# Tuning a nanobody against a DUF7793 domain-containing protein

A leucine in a surface loop is the landmark of this site on a DUF7793 domain-containing protein from Archangiaceae: framework and CDR2 side chains of the starting nanobody gather around it. All structures and outcomes here are model predictions, not experimental measurements.

Target sequence: MEVRSQSIWRDGDGIIRAKMKPGIEIGLEDAREAVRAIAGLCEGIQRPVLVDMTALRAMDRAARVYFAGPETAQVESAAALIVSSPLTRAIGNFFMGLNKPLFPTRLFTSEAEALAWLKTFLR

Starting nanobody: QVQLVETGGGLVQPGGSLRLSCTASGFLDRVPQMTWYRQAPGKQRELVAVIHLTADFSNYTDSVRGRFTISRDNTKNMVYLQMNSLKPEDTAVYYCNVPLNTSWGQGTQVTVSS

The predicted pose of the binder on its target:
Amino acid sequence: MEVRSQSIWRDGDGIIRAKMKPGIEIGLEDAREAVRAIAGLCEGIQRPVLVDMTALRAMDRAARVYFAGPETAQVESAAALIVSSPLTRAIGNFFMGLNKPLFPTRLFTSEAEALAWLKTFLR
Amino acid sequence: QVQLVETGGGLVQPGGSLRLSCTASGFLDRVPQMTWYRQAPGKQRELVAVIHLTADFSNYTDSVRGRFTISRDNTKNMVYLQMNSLKPEDTAVYYCNVPLNTSWGQGTQVTVSS
Repeated sequence: MEVRSQSIWRDGDGIIRAKMKPGIEIGLEDAREAVRAIAGLCEGIQRPVLVDMTALRAMDRAARVYFAGPETAQVESAAALIVSSPLTRAIGNFFMGLNKPLFPTRLFTSEAEALAWLKTFLR
Repeated sequence: QVQLVETGGGLVQPGGSLRLSCTASGFLDRVPQMTWYRQAPGKQRELVAVIHLTADFSNYTDSVRGRFTISRDNTKNMVYLQMNSLKPEDTAVYYCNVPLNTSWGQGTQVTVSS
């Protein structure tokens, strides 16, 4: 499914996939919309999420707080953040160190390694 | 739905300690996390602490960080909240729950009063 900031779907293993759209700055309402979409795809159970951040340009503080917070923690059992550049790695590291997500979160440069880690959170 | 039972609340002086216990009817070992919440009179229920049951991970809301410790005993299928250095603003009914479960237990009352 498509929301303003990203494409979001559930894959065949039950992992939620999110791909950031190019040129988007993510604000609070984008974060709320994304988490609502994830909740709809979870079908009543918490699921691991793979977030492809490689196209991301900016995410404001309110969005980061929301993504790290209790509403997101209801639907996400873990998050793997795919980063590819010094910019996206810096955003990811800032998110991890300052916002301190309420669920296991790790940065990856390899989708295969990210998926392997996320599978340990499947039921 | 999972049924939750909270115990261990009571009346305590400021600076005191309490240990809350949470048990769930059903398969706690298949649930990815357990969360403690609290609700003070006239306020919305708020997250206090979270522990992941399948990973080495726990976290806390800022107002309790350093004072409260969430833990689990896998042999007893129980989750605990150790509350130290209690303050009057910690007064609330405390609940535990699992993600996306809408069936709340009765909670356990914690009252911190001089």

Numbering runs sequentially along each chain and follows no antibody scheme. The landmark is target Leu102, followed by Phe103 and Pro104. Nearby, the binder's CDR1 meets target Gln46, and CDR3 lies across target Gly44, Ile45 and Gln74. Each variant is made from, and compared with, the best design so far, the incumbent.

## T54V

T54V, in CDR2, ranks lower than the starting design. Binder Thr54 has no persistent target contact, yet with valine the complex cannot be modelled reliably. The mutation trades a hydroxyl for a methyl, but the contacts do not explain why that matters.

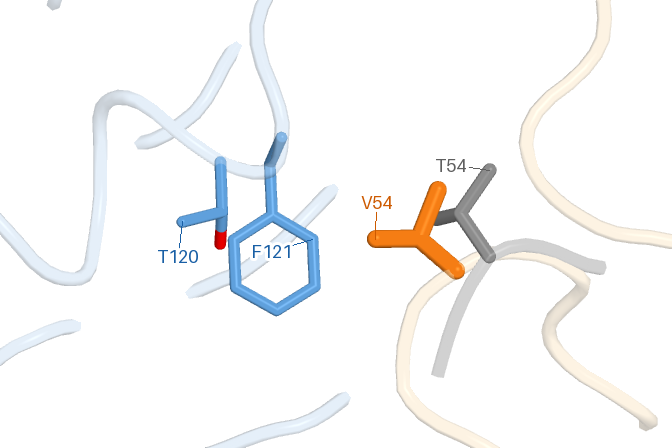
T54V near target Thr120 and Phe121, with the old side chain gray, the new one orange and target residues blue. Dashes in these pictures mark polar contacts in a single prediction; some don't hold up in repeat predictions, and the text doesn't count them.

## Q33S

The CDR1 mutation Q33S is expected to help and is carried forward. Binder Gln33 hydrogen-bonds to target Gln46 and rests against it, whereas serine only grazes it. Since direct contact shrinks, the benefit may come from relieving crowding.

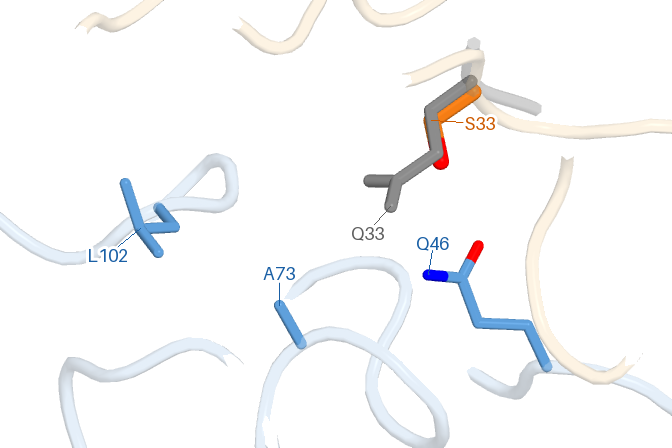
Q33S with target Gln46, Ala73 and Leu102.

## L100F

In CDR3, L100F ranks level with the incumbent, so leucine stays. Binder Leu100 lies against target Gly44, Ile45 and Gln74, and its backbone hydrogen-bonds to that glutamine. Phenylalanine gives up target Gln74 while adding Cys42, Gln46 and Val75, so wider packing may just offset the lost bond.

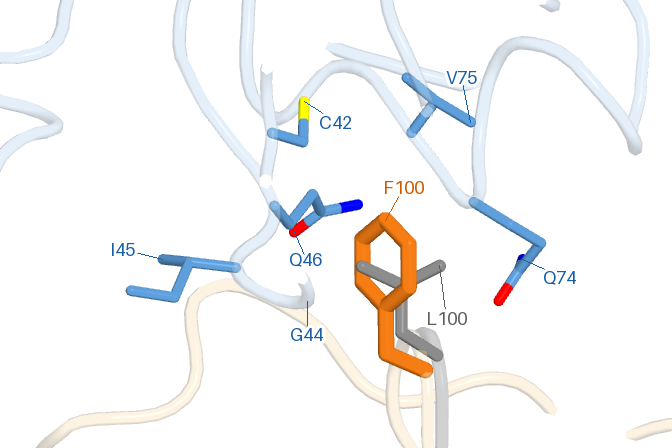
L100F among target Cys42, Gly44, Ile45, Gln46, Gln74 and Val75.

## H52Y

H52Y leaves the ranking about the same and is not kept. Both CDR2 rings touch target Ser77, Phe103 and Pro104 and hydrogen-bond to the Ser77 backbone, though only histidine also bonds to the target's Leu102 backbone. Tyrosine seems to do much the same job.

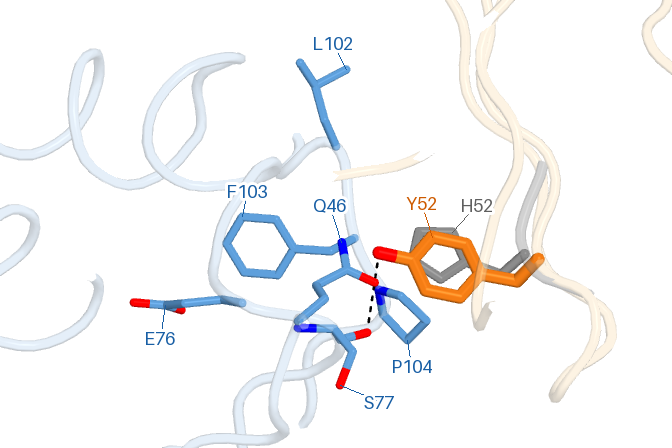
H52Y beside target Ser77, Leu102, Phe103 and Pro104.

## R30Q

R30Q is expected to make little difference, and the incumbent stands. Arginine and glutamine at this CDR1 position both merely brush target Arg123. Removing a positive charge near it brings no evident benefit.

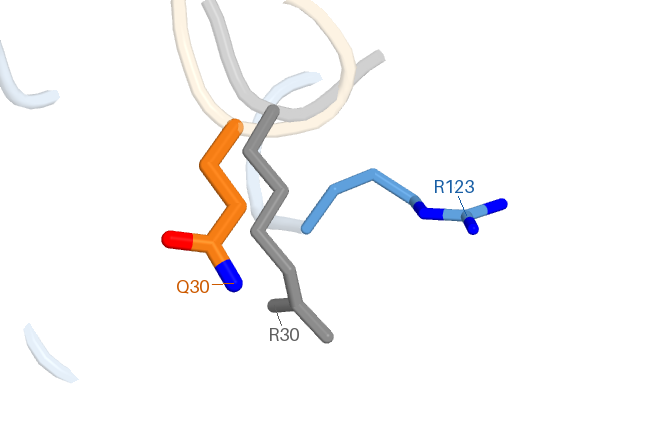
R30Q next to target Arg123.

## P32N

The P32N variant is expected to be a stronger binder and becomes the incumbent. Binder Pro32, in CDR1, sits against target Gln46 and Ser77. Asparagine keeps the serine contact and hydrogen-bonds to the glutamine, while binder Arg30 settles onto target Ile45. An amide plausibly suits this polar patch, and losing proline may also let the loop adjust.

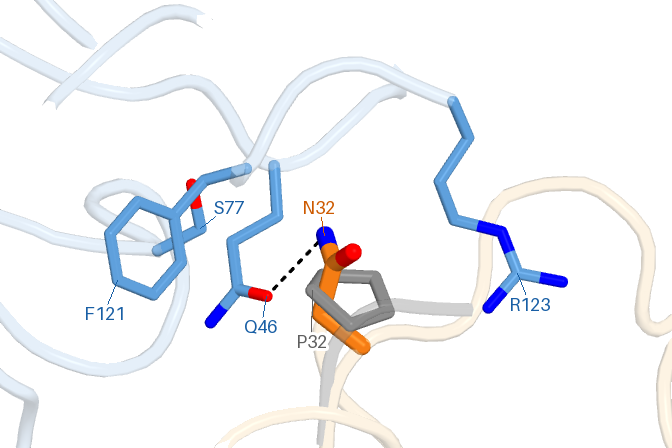
P32N with target Gln46, Ser77, Phe121 and Arg123.

## S33L

S33L ranks far lower. Binder Ser33 only skims target Gln46, and leucine in its place leaves no dependable binding geometry. Together with Q33S, this suggests a tight space that suits a small side chain.

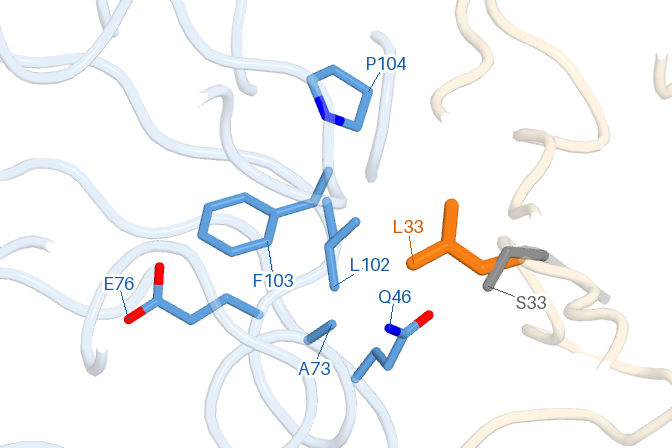
S33L among target Gln46, Ala73, Glu76 and Leu102.

## R30T

With R30T the ranking hardly moves, and arginine is retained. Either side chain leans on target Ile45, so this contact apparently needs neither length nor charge.

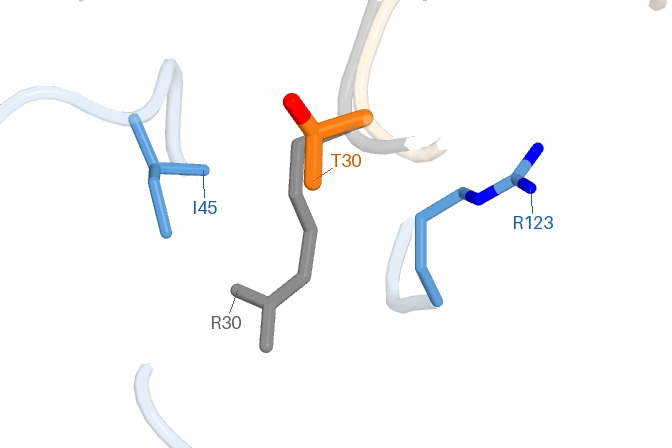
R30T beside target Ile45 and Arg123.

## V50L

V50L is expected to hurt badly. Binder Val50, in CDR2, nestles against target Leu102, which the larger leucine scarcely contacts. Binder Asn32 loses its bond to target Gln46 and meets target Arg123, while binder Leu47 picks up target Pro70. These scattered changes suggest that an ill-fitting side chain shifts the nanobody.

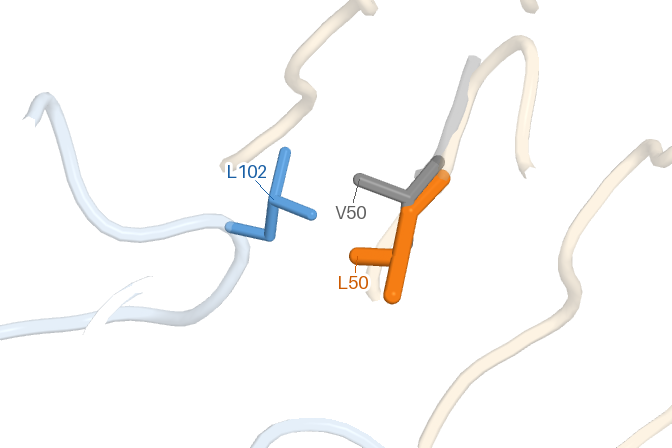
V50L opposite target Leu102.

## F57V

The F57V variant is expected to be a much weaker binder. The ring of binder Phe57, in CDR2, spans target Leu102, Phe103 and Pro104, and with valine no convincing complex emerges. Valine is probably too short to cover this hydrophobic stretch.

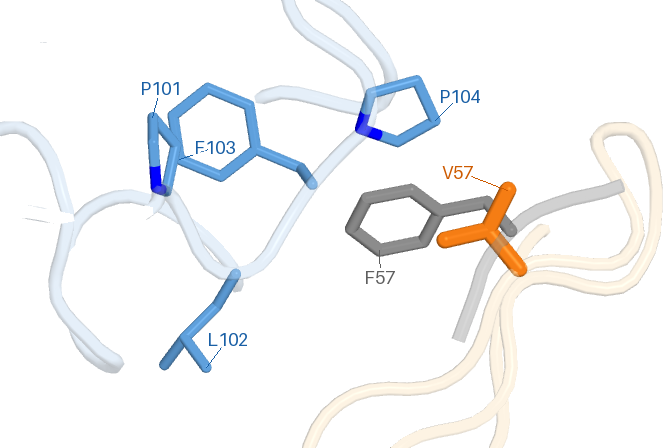
F57V with target Pro101, Leu102, Phe103 and Pro104.

## H52Q

H52Q ranks higher and is adopted. In the current incumbent, binder His52 touches target Pro104 and Phe121 but lacks its earlier hydrogen bonds. Glutamine keeps the proline contact and bonds to the target's Ser77 backbone, although binder Asn32 loses its bond to target Gln46. Histidine and tyrosine reach that same backbone in the earlier background, so the advantage may lie in how comfortably a flexible amide does it.

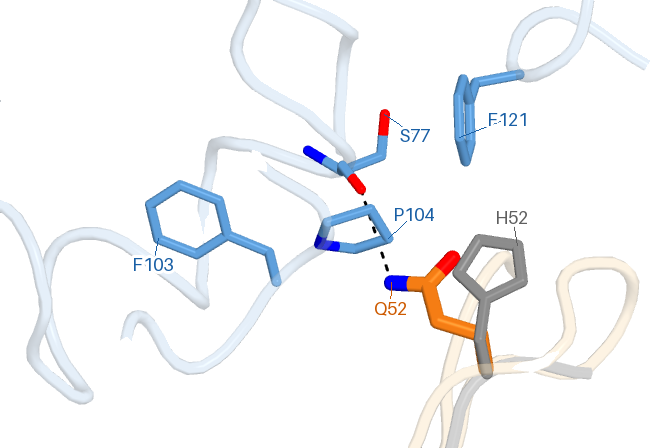
H52Q near target Ser77, Phe103, Pro104 and Phe121.

## V50L alongside Gln52

On the new incumbent, V50L again ranks far lower. Valine's packing against target Leu102 gives way to glancing contacts with that residue and target Ala73. Binder Leu47 and Thr54 gain target Pro70 and Arg123 respectively, but the binder's Leu100 backbone loses its bond to target Gln74. A penalty in both backgrounds points to leucine's shape.

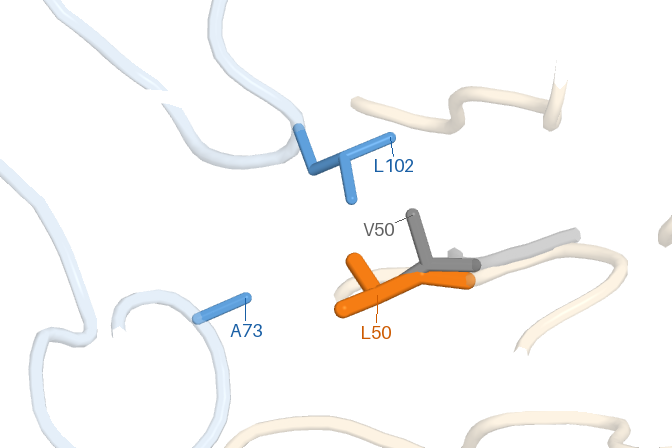
V50L with target Ala73 and Leu102.

## L100N

L100N is expected to hurt. Asparagine preserves the binder's backbone bond to target Gln74 and adds a bond to that residue's backbone. However, it packs only against target Gly44, where leucine also covers Ile45 and Gln74. Nonpolar coverage seems worth more here than extra hydrogen bonding.

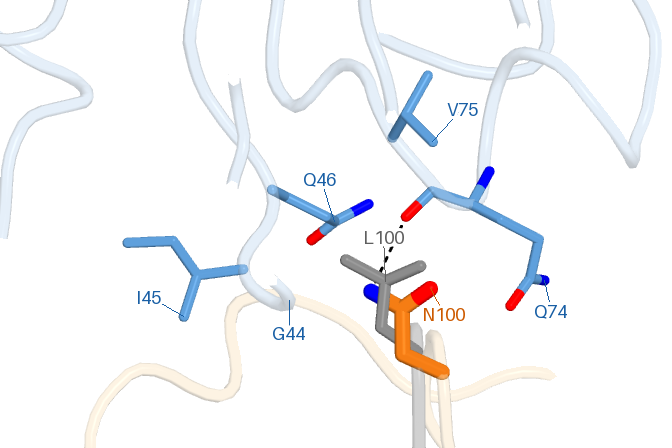
L100N beside target Gly44, Ile45 and Gln74.

## V50I/L100F

The double mutant V50I/L100F is expected to be a stronger binder, and both mutations are carried forward. Binder Ile50 holds target Leu102 as valine does, perhaps because both branch at the beta carbon, unlike leucine. Binder Phe100 keeps target Gly44 and Ile45 and exchanges Gln74 for Cys42 and Val75.

Elsewhere, binder Ser33 and Thr35 gain hydrogen bonds to target Gln46 and Gln74 respectively, and binder Leu47 meets target Pro70. This variant alone cannot divide the credit between the mutations.

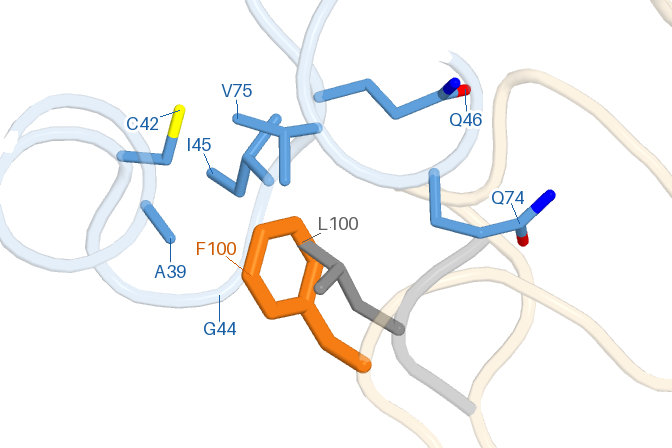
The L100F mutation of V50I/L100F, with target Cys42, Gly44, Ile45, Gln74 and Val75.

## F57L

F57L ranks far below the incumbent. Leucine still reaches target Phe103 and Pro104 but loses the ring's contact with Leu102, and binder Gln52 lets go of the target's Ser77 backbone. With valine also faring poorly, the position appears to need an aromatic ring's breadth as well as hydrophobicity.

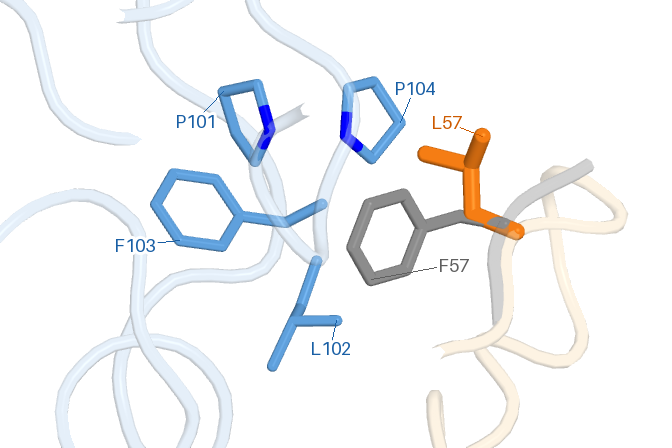
F57L with target Pro101 through Pro104, the old binder superimposed on the new pose.

## F100L

The reversion F100L is expected to give a weaker binder. Leucine recovers the packing and backbone bond with target Gln74 but surrenders Cys42 and Val75. Bonds from binder Asn32 and Ser33 to target Gln46 disappear, as does that from binder Thr35 to target Gln74. Phenylalanine therefore contributes in this background, though it is neutral before P32N, H52Q and V50I are in place.

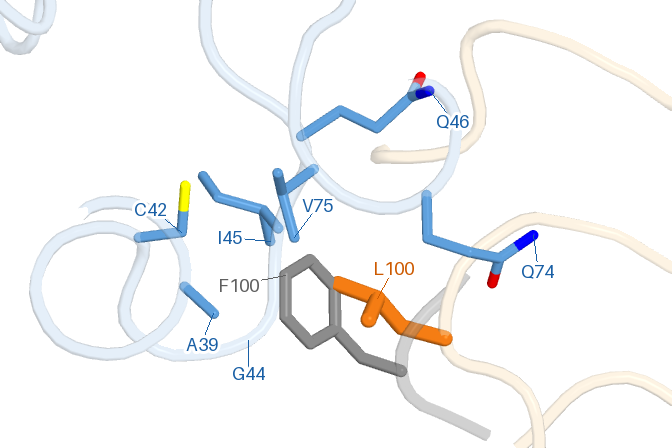
F100L among target Cys42, Gly44, Ile45, Gln74 and Val75.

## R30T alongside Ile50, Gln52 and Phe100

Tried in this setting, R30T ranks about even and is left out. Threonine again matches arginine's contact with target Ile45, consistent with a tolerant position.

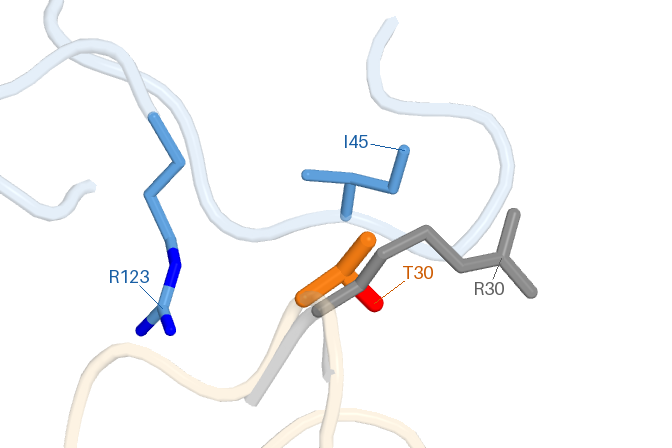
R30T with target Ile45 and Arg123.

## T54Y/F100S

Together, T54Y/F100S are expected to hurt. Binder Tyr54 lies against target Arg123, as threonine does, while binder Ser100 has no lasting contact where phenylalanine covers target Cys42, Gly44, Ile45 and Val75. Binder Asn32 loses its hold on target Gln46 and Arg123, and binder Thr35 its bond to target Gln74. The missing ring is the likelier cause, though the pair does not isolate it.

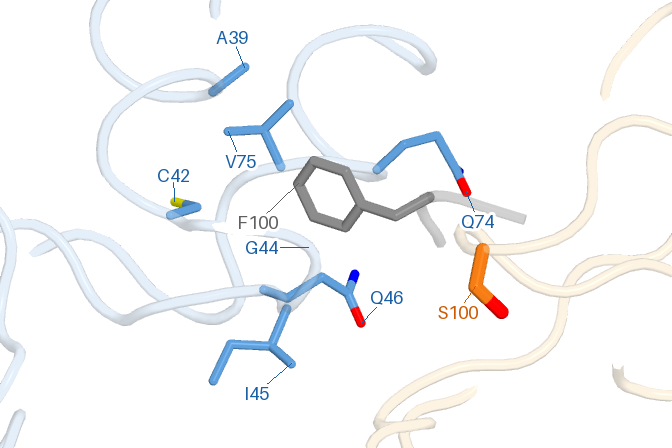
The F100S mutation of T54Y/F100S, with target Cys42, Gly44, Ile45 and Val75.

## T54Y

By itself, T54Y ranks higher and is kept, which implicates F100S in the preceding result. Threonine and tyrosine both contact target Arg123, but a ring may offer arginine a broader face than a short branched side chain can. CDR1 also rearranges: binder Ser33 gains a backbone bond to target Gln46, binder Val31 loses its backbone bond to target Arg123, and binder Asn32 loses its Gln46 bond and Arg123 packing on the target. The gain cannot be pinned on any single contact.

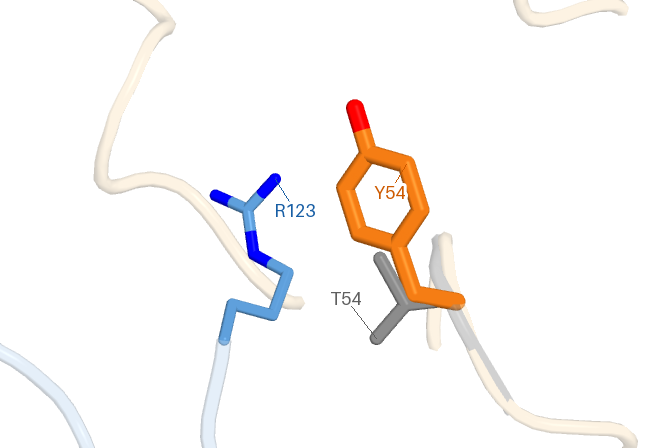
T54Y beside target Arg123.

## Q33S/P32N/H52Q/V50I/L100F/T54Y combined

This is the best design of the run. Its interface is predicted with confidence, and it is expected to be a much stronger binder than the start.

Final nanobody: QVQLVETGGGLVQPGGSLRLSCTASGFLDRVNSMTWYRQAPGKQRELVAIIQLYADFSNYTDSVRGRFTISRDNTKNMVYLQMNSLKPEDTAVYYCNVPFNTSWGQGTQVTVSS

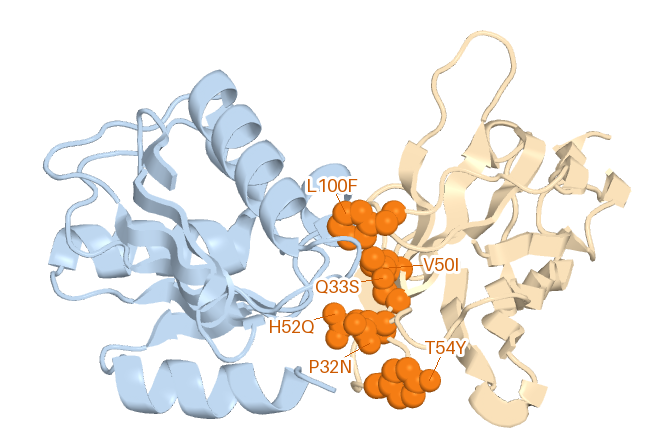
The final complex, with the target pale blue, the binder pale orange and side chains that differ from the start as orange spheres.

## What this target wants

The predictions favor a closely fitted hydrophobic surface around target Leu102. That means phenylalanine at binder position 57, extending over target Phe103 and Pro104, and beta-branched valine or isoleucine at 50. Binder Leu47 and Asn59 complete the surround, the latter bonding to the backbone of target Lys100 and Pro101, though neither is tested by mutation. At the patch around target Gly44, Ile45 and Val75, they favor a large nonpolar residue at binder position 100, with phenylalanine ahead of leucine in the later background.

For the polar parts of the site, the preferred binder residues are a small serine at 33 facing target Gln46, asparagine at 32, glutamine at 52 reaching the target's Ser77 backbone, and tyrosine at 54 against target Arg123. Binder position 30 tolerates the replacements tried. The predictions argue against leucine at binder positions 33 and 50, smaller aliphatic residues at 57, small polar residues at 100 and valine at 54.